# Designing an antibody against a Fis-type helix-turn-helix protein

The surface our antibody covers combines a helix bearing acidic and hydrophobic side chains, a polar loop leading into it, and a neighboring proline-containing loop. It belongs to a Fis-type helix-turn-helix protein from Zetaproteobacteria, and the sequence may be just one domain. All structures and binding outcomes here come from computation, not measurement.

Target: MKRILVIEDQTSIREIVSDLLREFELADTVAEADSIEQARQLLADACWDAIITDMSLSDGNILDLIESMQLQGYAFPPILLMSGFLYGESELRARKTGIRHILSKPFVPSKLIDCVQLMLESGRHAK

Starting antibody Fv: VH: EVKLQESGGGLVQPGGSLKLSCATSGFTFRLYGLYWVRQTPEKRLEWVAYIRARGGKKYYPDTVKGRFTISRDNAKNTLYLQMSRLKSEDTAMYYCARNFSVLQEDYWGQGTTVTVSS VL: DIVLTQSPSSLSASLGDTITITCHASQNITSYLSWYQQKPGNIPKLLIYKASWLATGVPSRFSGSGSGTGFTLTISSLQPEDIATYYCQQDFKREITFGGGTKLEIK

Predicted starting complex, target first:
């Protein structure tokens, strides 16, 4: 029913997010990517109901990938962006790609759950 | 307040076994992965076990793999470390820890001492 | 495993000095490096996470920088309470590792 892609290079954060999504039954399927390259492959191979991603990964910036795929006509599902940056140039760039959900790092489990629930409800109402 | 308290340390002969416990309170235990980390007499810090939330996968460094077993009881909010075939190199202060950059804070217990000596 | 090499292993400095401690990672860990302070007789305490973010209650005279493989902890205006051993630690991988420590003494 809900297929969520988690993109995060830090193993502990990626595992925490995935475990919370399953524990609170926010996703039926959770897939994980630890890099831009792995994310690109998973986005090309399947459809996702939501994406939860870090902004900076070991092999680049996720916004570069998002922008390039949008130029190719890819329609992204709702994206929750996890970032240590609260504002500035990166925030403006994210908003230009259409990202409306930002979760500041560090965060507590309840904050992640609330953000994901809001994001999934917003996507439903927006359709 | 997040609290972690280790117990079960002591003096043991080489080849012996011990089971450490870490009682926790002040957080929703089942949502967190947890570590055992030890500090040797030379003040070196090293992880010795990790268990994911939900009581799932367990991970160990090669130095203890096959000898140590981490486990958790989510109903009792307690983390365990079963140590077997102990060696003198296992002598250390053992801490349980909730190590998460996600939370900007890292919580450690006060530690329990394990001494492996004949 | 990701090896963290700390330098120097020990350091002696005067009150009011600024000192730096370095940590080199054996592979790219982006910014997932923390710094811990362990005062004599105490447990390790988090100072810096994600290379440069101060943990709660840590004085601003502590700062961290770096990404990739090279990281620096800077302590300015040294105070008597800064006598401790300092450790870097990576949590890029779940197999977390620590540097060997830097023992700081104040003259």
């Amino acid at each position: 029913m809900k297929r969520i892609l988690v993109i995060e290079d830090q193993t502990s954060i990626r595992e925490i997010v995935s475990d919370l999504l399953r524990e609170f039954e926010l996703a039926d399927t959770v897939a994980e990517a630890d890099s831009i390259e792995q994310a690109r492959q998973l986005l090309a191979d399947a459809c996702w109901d939501a994406i939860i991603t870090d902004m900076s990964l070991s092999d680049g910036n996720i916004l570069d990938l998002i922008e390039s795929m949008q130029l190719q006509g890819y329609a992204f599902p709702p994206i929750l962006l996890m970032s240590g940056f609260l504002y500035g140039e990166s925030e403006l760039r994210a908003r230009k790609t259409g990202i409306r959900h930002i979760l500041s790092k560090p965060f507590v489990p309840s904050k992640l759950i609330d953000c994901v629930q809001l994001m999934l409800e917003s996507g439903r109402h927006a359709k | 307040e997040v609290k972690l308290q280790e117990s079960g340390g002591g003096l043991v002969q080489p080849g012996g076994s011990l089971k450490l416990s870490c009682a926790t309170s002040g957080f929703t235990f089942r949502l967190y992965g947890l570590y055992w980390v030890r500090q040797t007499p030379e003040k070196r810090l090293e992880w010795v076990a990790y268990i994911r939330a939900r009581g799932g996968k367990k991970y160990y460094p090669d130095t203890v793999k096959g000898r140590f077993t981490i486990s958790r009881d989510n109903a009792k909010n307690t983390l365990y470390l079963q140590m077997s075939r102990l060696k003198s190199e296992d002598t250390a202060m053992y801490y349980c820890a909730r190590n998460f950059s996600v939370l900007q804070e890292d919580y450690w217990g006060q530690g329990t001492t394990v001494t492996v000596s004949s | 495993d990701i090896v963290l090499t700390q330098s120097p292993s020990s350091l002696s400095a005067s009150l009011g000095d600024t000192i730096t401690i370095t940590c080199h990672a054996s592979q790219n860990i982006t910014s997932y490096l923390s710094w811990y302070q362990q005062k004599p007789g105490n447990i390790p305490k988090l100072l810096i996470y994600k290379a440069s973010w101060l943990a709660t209650g840590v004085p601003s005279r502590f700062s961290g920088s770096g990404s990739g493989t090279g990281f620096t902890l800077t302590i300015s205006s040294l105070q008597p309470e800064d006598i401790a051993t300092y450790y870097c630690q990576q949590d890029f991988k779940r197999e977390i590792t620590f540097g060997g420590g830097t023992k700081l003494e104040i003259k």

H: and L: mark the antibody's heavy and light chains, each numbered sequentially. Residues without a prefix are the target's.

## 1. H:53 and L:92

What happens if we change H:alanine 53 to isoleucine and L:phenylalanine 92 to lysine? The alanine, in CDR-H2, grazes Asp19. The phenylalanine, in CDR-L3, rests on Asp9 and forms a backbone hydrogen bond with Thr11.

Prediction: Computed binding goes up sharply, making this mutant the best design so far. H:Ile53 reaches Ile16, Asp19 and Leu20, while L:Lys92 keeps the old contacts and adds hydrogen bonding to Thr11. Fuller hydrophobic packing and a positive charge near Asp9 may both help.

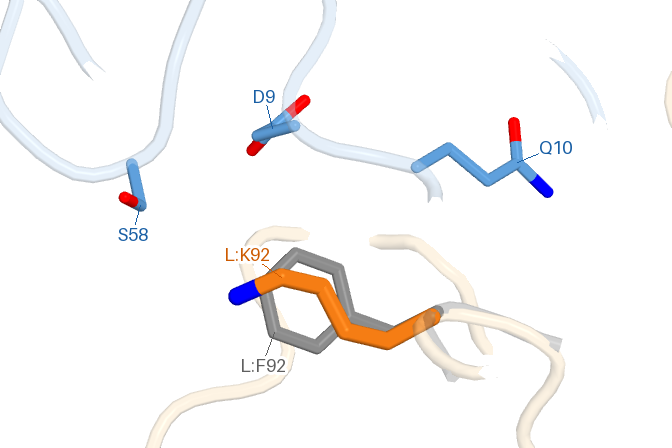
L:phenylalanine 92 to lysine near Asp9, Gln10 and Ser58, with the old side chain gray, the new one orange and the target blue. These views use one predicted model apiece and draw its polar contacts as dashes; the text follows the consensus of the predictions, so the two can differ.

## 2. H:30, H:103, L:30 and L:94

How do H:arginine 30 to lysine, H:leucine 103 to glutamine, L:threonine 30 to serine and L:arginine 94 to serine fare? The arginines form salt bridges with Glu23 and Glu15, respectively. The leucine brushes Pro106, and the threonine hydrogen-bonds to Asp9.

Prediction: The mutant scores far below the best design so far. H:Lys30 loses Glu23, and L:Ser94 offers Glu15 only a hydrogen bond. Lost charge pairing is the likely cost.

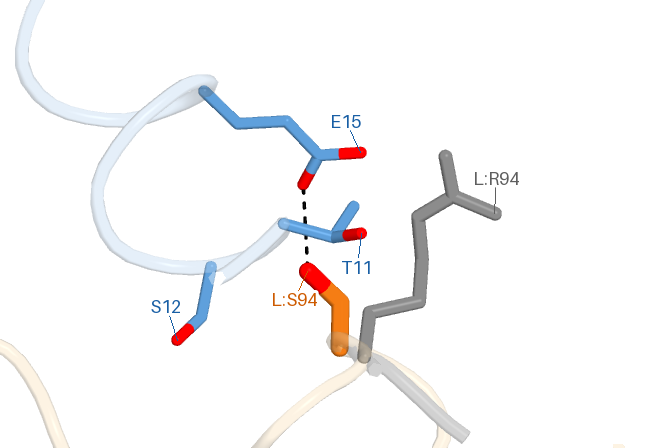
L:arginine 94 to serine beside Thr11, Ser12 and Glu15.

## 3. H:32, H:59 and L:32

What about H:tyrosine 32 to methionine, H:tyrosine 59 to tryptophan and L:tyrosine 32 to glutamine? H:Tyr32 lies against Pro109, and H:Tyr59 skims Glu15. L:Tyr32 hydrogen-bonds to Glu8, Asp9 and Asp54 and leans on Gln10.

Prediction: The calculation strongly disfavors these swaps and finds no reliable binding arrangement. Losing the rings against Pro109 and the polar loop may be responsible.

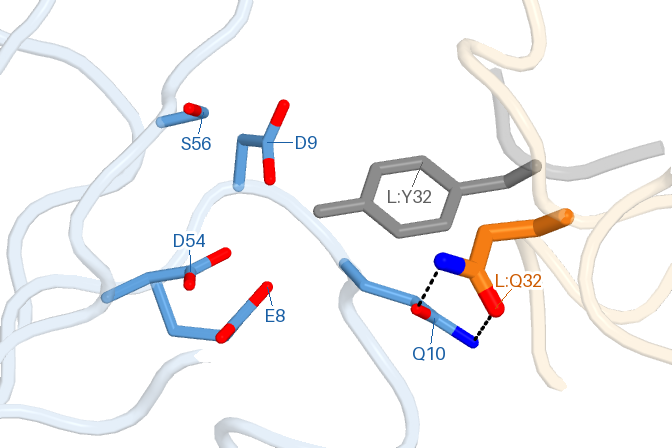
L:tyrosine 32 to glutamine among Glu8, Asp9, Gln10 and Asp54.

## 4. H:54, H:101 and H:102

Where do H:arginine 54 to serine, H:serine 101 to glycine and H:valine 102 to phenylalanine take us? The arginine pairs with Glu23. In CDR-H3, the serine sits against Ile13, and the valine lightly meets Ile13, Pro106 and Phe107.

Prediction: Computed binding is about unchanged, so we keep the best design so far. The salt bridge disappears, and H:Phe102 only grazes Gln10 and Pro106, apparently burying little of its ring.

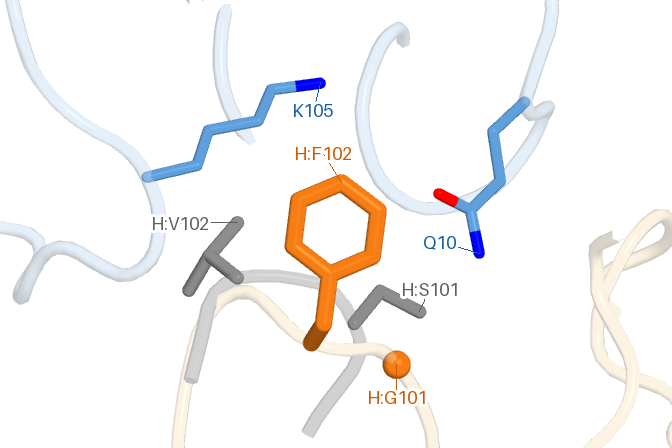
H:valine 102 to phenylalanine and H:serine 101 to glycine near Gln10 and Lys105, with the old binder overlaid on the new pose.

## 5. H:31 and H:102–104

What if H:valine 102 to phenylalanine comes with H:leucine 31 to serine, H:leucine 103 to threonine and H:glutamine 104 to glycine? H:Leu31 covers Leu20, Phe24 and Pro109, and H:Gln104 rests on Pro106. The valine and H:Leu103 make only glancing contact.

Prediction: The predicted effect is roughly neutral, and nothing carries forward. H:Phe102 now nestles against Ile13, Ile16, Phe107 and Pro109, but H:Ser31 gives up Leu20 and Phe24. Gain and loss may cancel.

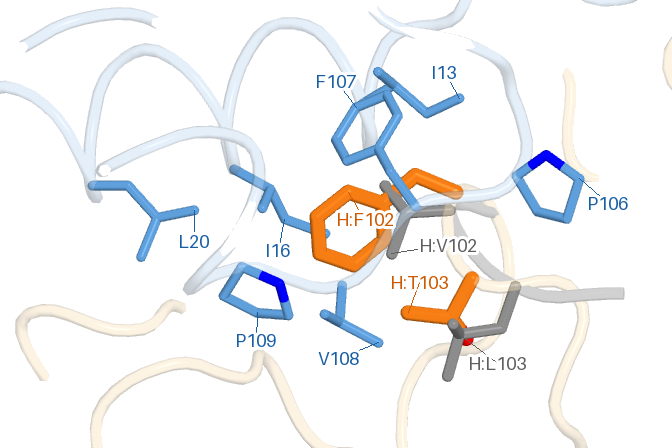
H:valine 102 to phenylalanine and H:leucine 103 to threonine near Ile13, Ile16, Phe107 and Val108.

## 6. H:32, H:54 and L:94

How does the complex respond to H:tyrosine 32 to methionine, H:arginine 54 to aspartate and L:arginine 94 to lysine? The original residues contact Pro109, Glu23 and Glu15, respectively.

Prediction: The swaps are predicted to destabilize it greatly, leaving the pose uncertain. An aspartate facing Glu23 could be repelled, though the other swaps may contribute.

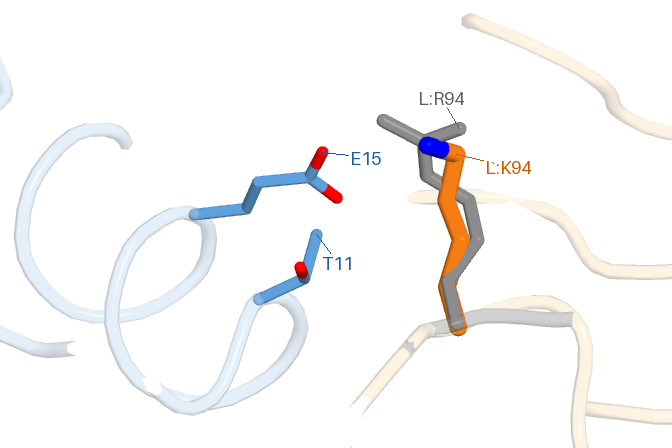
L:arginine 94 to lysine beside Thr11 and Glu15.

## 7. H:101, H:104 and L:32

What follows from H:serine 101 to aspartate, H:glutamine 104 to glycine and L:tyrosine 32 to phenylalanine? The serine touches Ile13, the glutamine touches Pro106, and the tyrosine hydrogen-bonds to Glu8, Asp9 and Asp54.

Prediction: Computed binding goes down. L:Phe32 still lies against Asp9 and Gln10 but has no hydroxyl for hydrogen bonding, a plausible cost. The heavy-chain swaps also loosen their contacts.

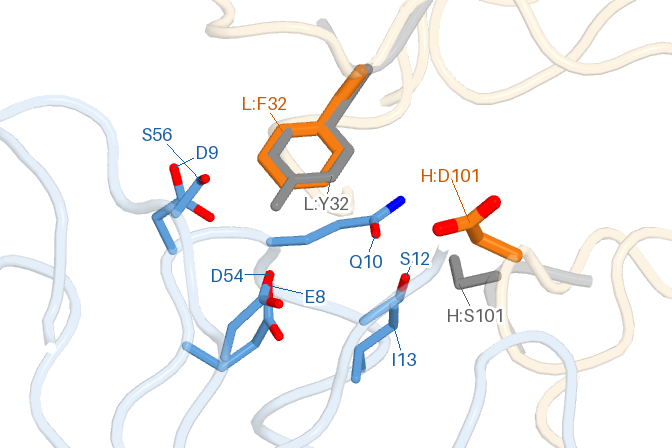
L:tyrosine 32 to phenylalanine and H:serine 101 to aspartate near Glu8, Asp9, Ile13 and Asp54.

## 8. H:54, H:99, H:101 and L:53

What do you expect from H:arginine 54 to serine, H:asparagine 99 to glycine, H:serine 101 to aspartate and L:tryptophan 53 to asparagine? In order, these residues pair with Glu23, brush Ser12 and Ile16, touch Ile13, and rest on Phe85.

Prediction: The mutant scores about level with the best design so far, which stays. The Glu23 bridge and Phe85 packing vanish without obvious replacement, suggesting that neither is essential.

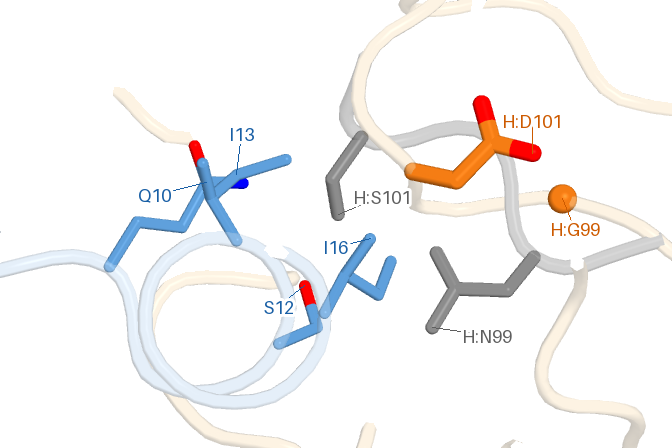
H:serine 101 to aspartate and H:asparagine 99 to glycine near Ser12, Ile13 and Ile16.

## 9. H:53 and L:94

And H:isoleucine 53 to aspartate with L:arginine 94 to leucine? The isoleucine fits against Ile16, Asp19 and Leu20, while the arginine lies along Thr11 and pairs with Glu15.

Prediction: The predicted effect is strongly negative, with no dependable pose. Aspartate probably suits neither the hydrophobic patch nor Asp19, and leucine cannot form a salt bridge.

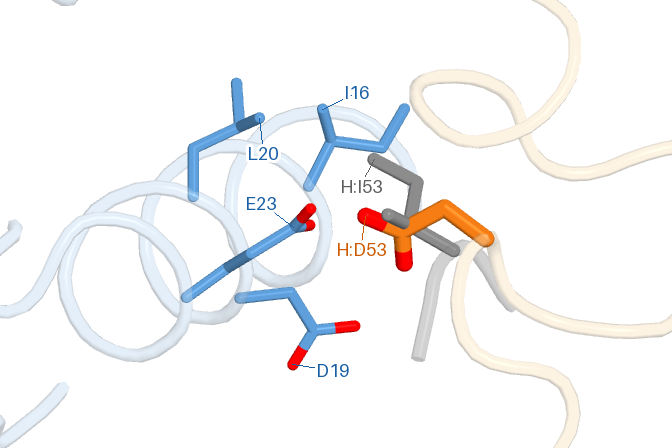
H:isoleucine 53 to aspartate facing Ile16, Asp19 and Leu20.

## 10. H:52, H:54, H:103 and L:53

What comes of H:arginine 52 to tyrosine, H:arginine 54 to tyrosine, H:leucine 103 to isoleucine and L:tryptophan 53 to serine? H:Arg52 bridges Glu15 and Asp19, despite nearby Arg22, and H:Arg54 pairs with Glu23. The leucine skims Pro106, and the tryptophan meets Phe85.

Prediction: Computed binding goes down steeply, and the antibody's placement is unresolved. Removing positive charge opposite the acidic helix is a likely cause.

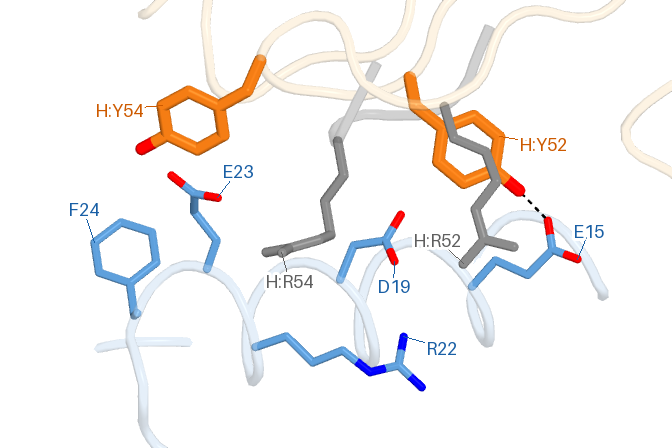
H:arginine 52 to tyrosine and H:arginine 54 to tyrosine opposite Glu15, Asp19, Arg22 and Glu23.

## 11. H:31, H:103 and L:32

How about H:leucine 31 to isoleucine, H:leucine 103 to isoleucine and L:tyrosine 32 to leucine? H:Leu31 covers Leu20, Phe24 and Pro109, H:Leu103 grazes Pro106, and the tyrosine hydrogen-bonds to Glu8, Asp9 and Asp54.

Prediction: This mutant is heavily disfavored by the calculation. H:Ile31 keeps its partners and H:Ile103 gains Phe107 and Val108, so suspicion falls on L:Leu32, which makes no hydrogen bonds and retains only Gln10.

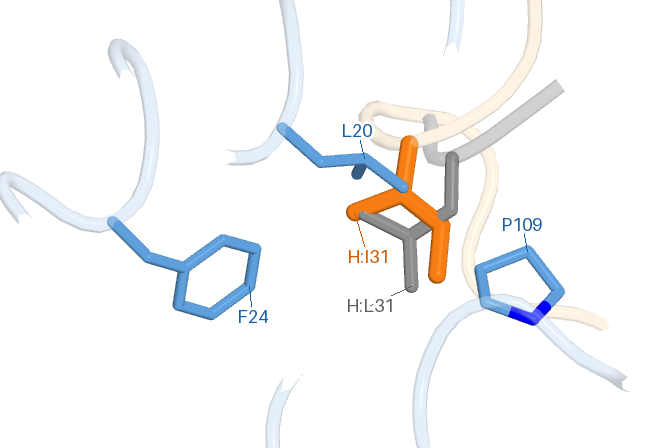
H:leucine 31 to isoleucine against Leu20, Phe24 and Pro109.

## 12. H:53, H:54, L:32 and L:92

What happens with H:isoleucine 53 to phenylalanine, H:arginine 54 to lysine, L:tyrosine 32 to asparagine and L:lysine 92 to asparagine? The heavy-chain pair contacts the helix from Ile16 to Glu23, and the light-chain pair holds the loop around Asp9.

Prediction: The mutant scores far below the best design so far, without a trustworthy pose. Phenylalanine may crowd the helix, and the asparagines may be too short for the loop.

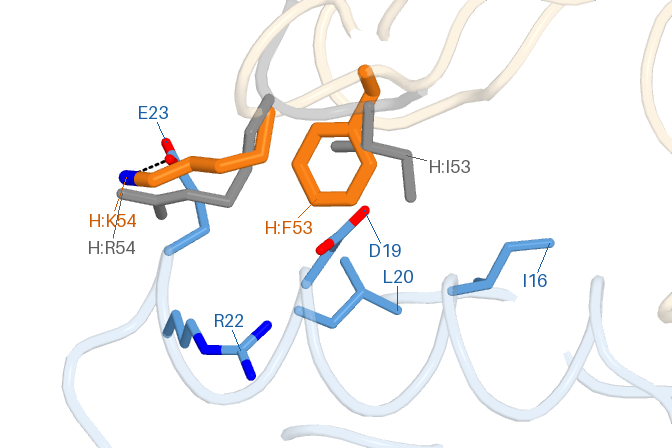
H:isoleucine 53 to phenylalanine and H:arginine 54 to lysine near Ile16, Asp19, Leu20 and Glu23.

## 13. H:31, H:53, H:54 and H:102

What of H:leucine 31 to phenylalanine, H:isoleucine 53 to tyrosine, H:arginine 54 to lysine and H:valine 102 to isoleucine? The leucine and isoleucine share Leu20, the arginine pairs with Glu23, and the valine brushes Ile13, Pro106 and Phe107.

Prediction: These swaps are predicted to destabilize the complex severely, and no convincing pose emerges. Bulky rings converging on Leu20 may not fit.

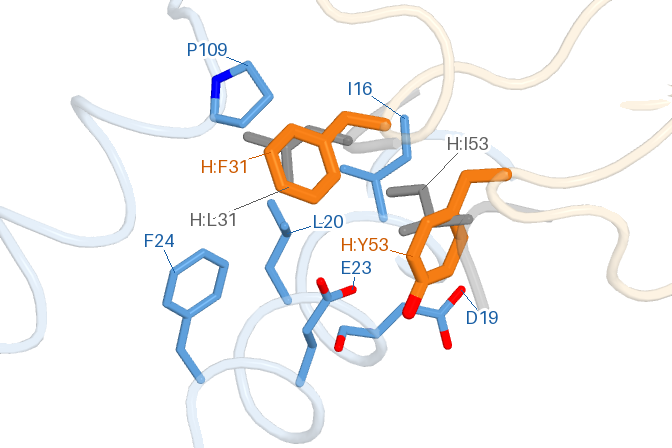
H:isoleucine 53 to tyrosine and H:leucine 31 to phenylalanine around Ile16, Leu20, Phe24 and Pro109.

## 14. H:101, H:102 and L:30

How do H:serine 101 to aspartate, H:valine 102 to phenylalanine and L:threonine 30 to asparagine combine? The serine touches Ile13, the valine skims Ile13, Pro106 and Phe107, and the threonine hydrogen-bonds to Asp9.

Prediction: The predicted effect is positive, and this becomes the best design so far. H:Phe102 settles among Ile13, Ile16, Val17 and Phe107, whose backbone it also hydrogen-bonds. L:Asn30 keeps Asp9 and adds Ser58. Burying the ring probably helps, although earlier mutants carrying it showed no net gain.

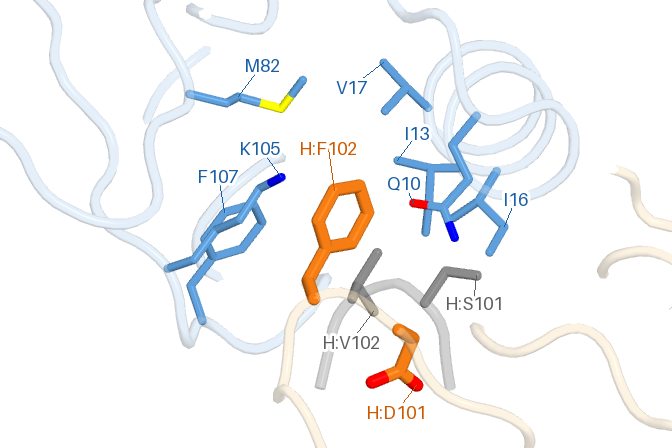
H:valine 102 to phenylalanine and H:serine 101 to aspartate near Ile13, Ile16, Val17 and Phe107.

## 15. H:33, H:100, H:103 and L:32

What results from H:glycine 33 to alanine, H:phenylalanine 100 to alanine, H:leucine 103 to methionine and L:tyrosine 32 to histidine? The glycine and phenylalanine lack stable target contacts, while the leucine now lies against Phe107 and Val108. The tyrosine rests on Asp9 and Gln10, hydrogen-bonding to Asp9.

Prediction: Computed binding goes up, and we carry these swaps forward. H:Ala33 meets Ile16, H:Met103 keeps leucine's partners, and H:Phe102 extends to Leu112. L:His32 hydrogen-bonds to Asp9 and Gln10, perhaps suiting this loop because, like tyrosine, it combines a ring with a polar group.

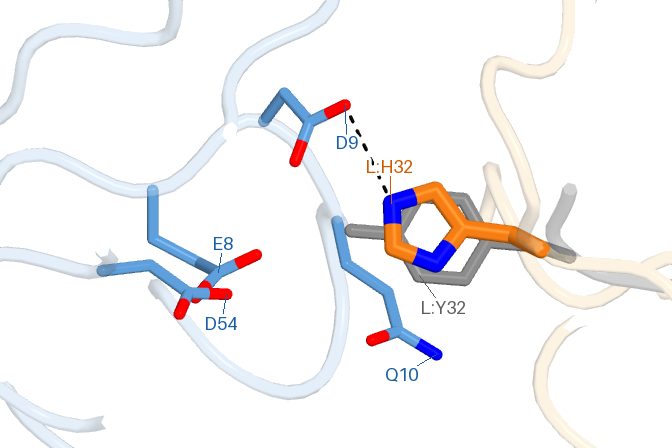
L:tyrosine 32 to histidine beside Glu8, Asp9, Gln10 and Asp54.

## What the target wants

The overall best design combines the swaps of mutants 1, 14 and 15. It scores far above the start, with a confidently modelled interface.

Final design: VH: EVKLQESGGGLVQPGGSLKLSCATSGFTFRLYALYWVRQTPEKRLEWVAYIRIRGGKKYYPDTVKGRFTISRDNAKNTLYLQMSRLKSEDTAMYYCARNADFMQEDYWGQGTTVTVSS VL: DIVLTQSPSSLSASLGDTITITCHASQNINSHLSWYQQKPGNIPKLLIYKASWLATGVPSRFSGSGSGTGFTLTISSLQPEDIATYYCQQDKKREITFGGGTKLEIK

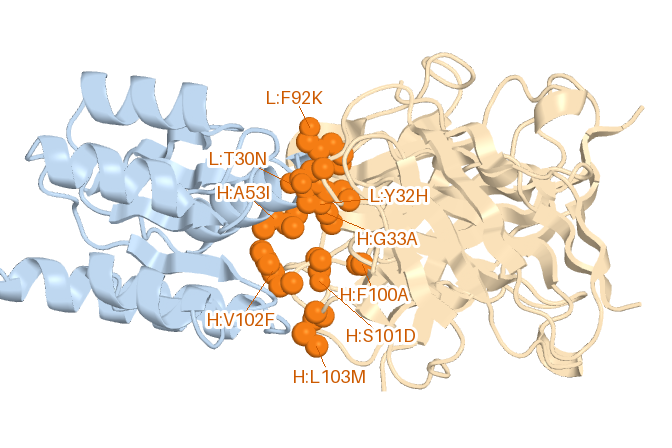
The whole final complex, with the target pale blue, the binder pale orange and side chains that differ from the start as orange spheres.

Because swaps came in groups, each position's role is an inference. The predictions favor arginines at H:30, H:52 and L:94 opposite Glu23, Asp19 and Glu15, while H:54 tolerates serine. Around Leu20 they favor aliphatic side chains, H:Leu31 and H:Ile53, with H:Tyr32 against Pro109. Between the helix and Phe107 they favor a buried ring, H:Phe102. At Asp9 and Gln10 they favor a hydrogen-bonding ring at L:32, supported by L:Asn30, L:Asp91 and L:Lys92.

The calculations argue against acidic residues at H:53 or H:54, aromatic bulk at H:53, a nonpolar or ringless residue at L:32, and stripping positive charge from opposite Glu15 and Asp19.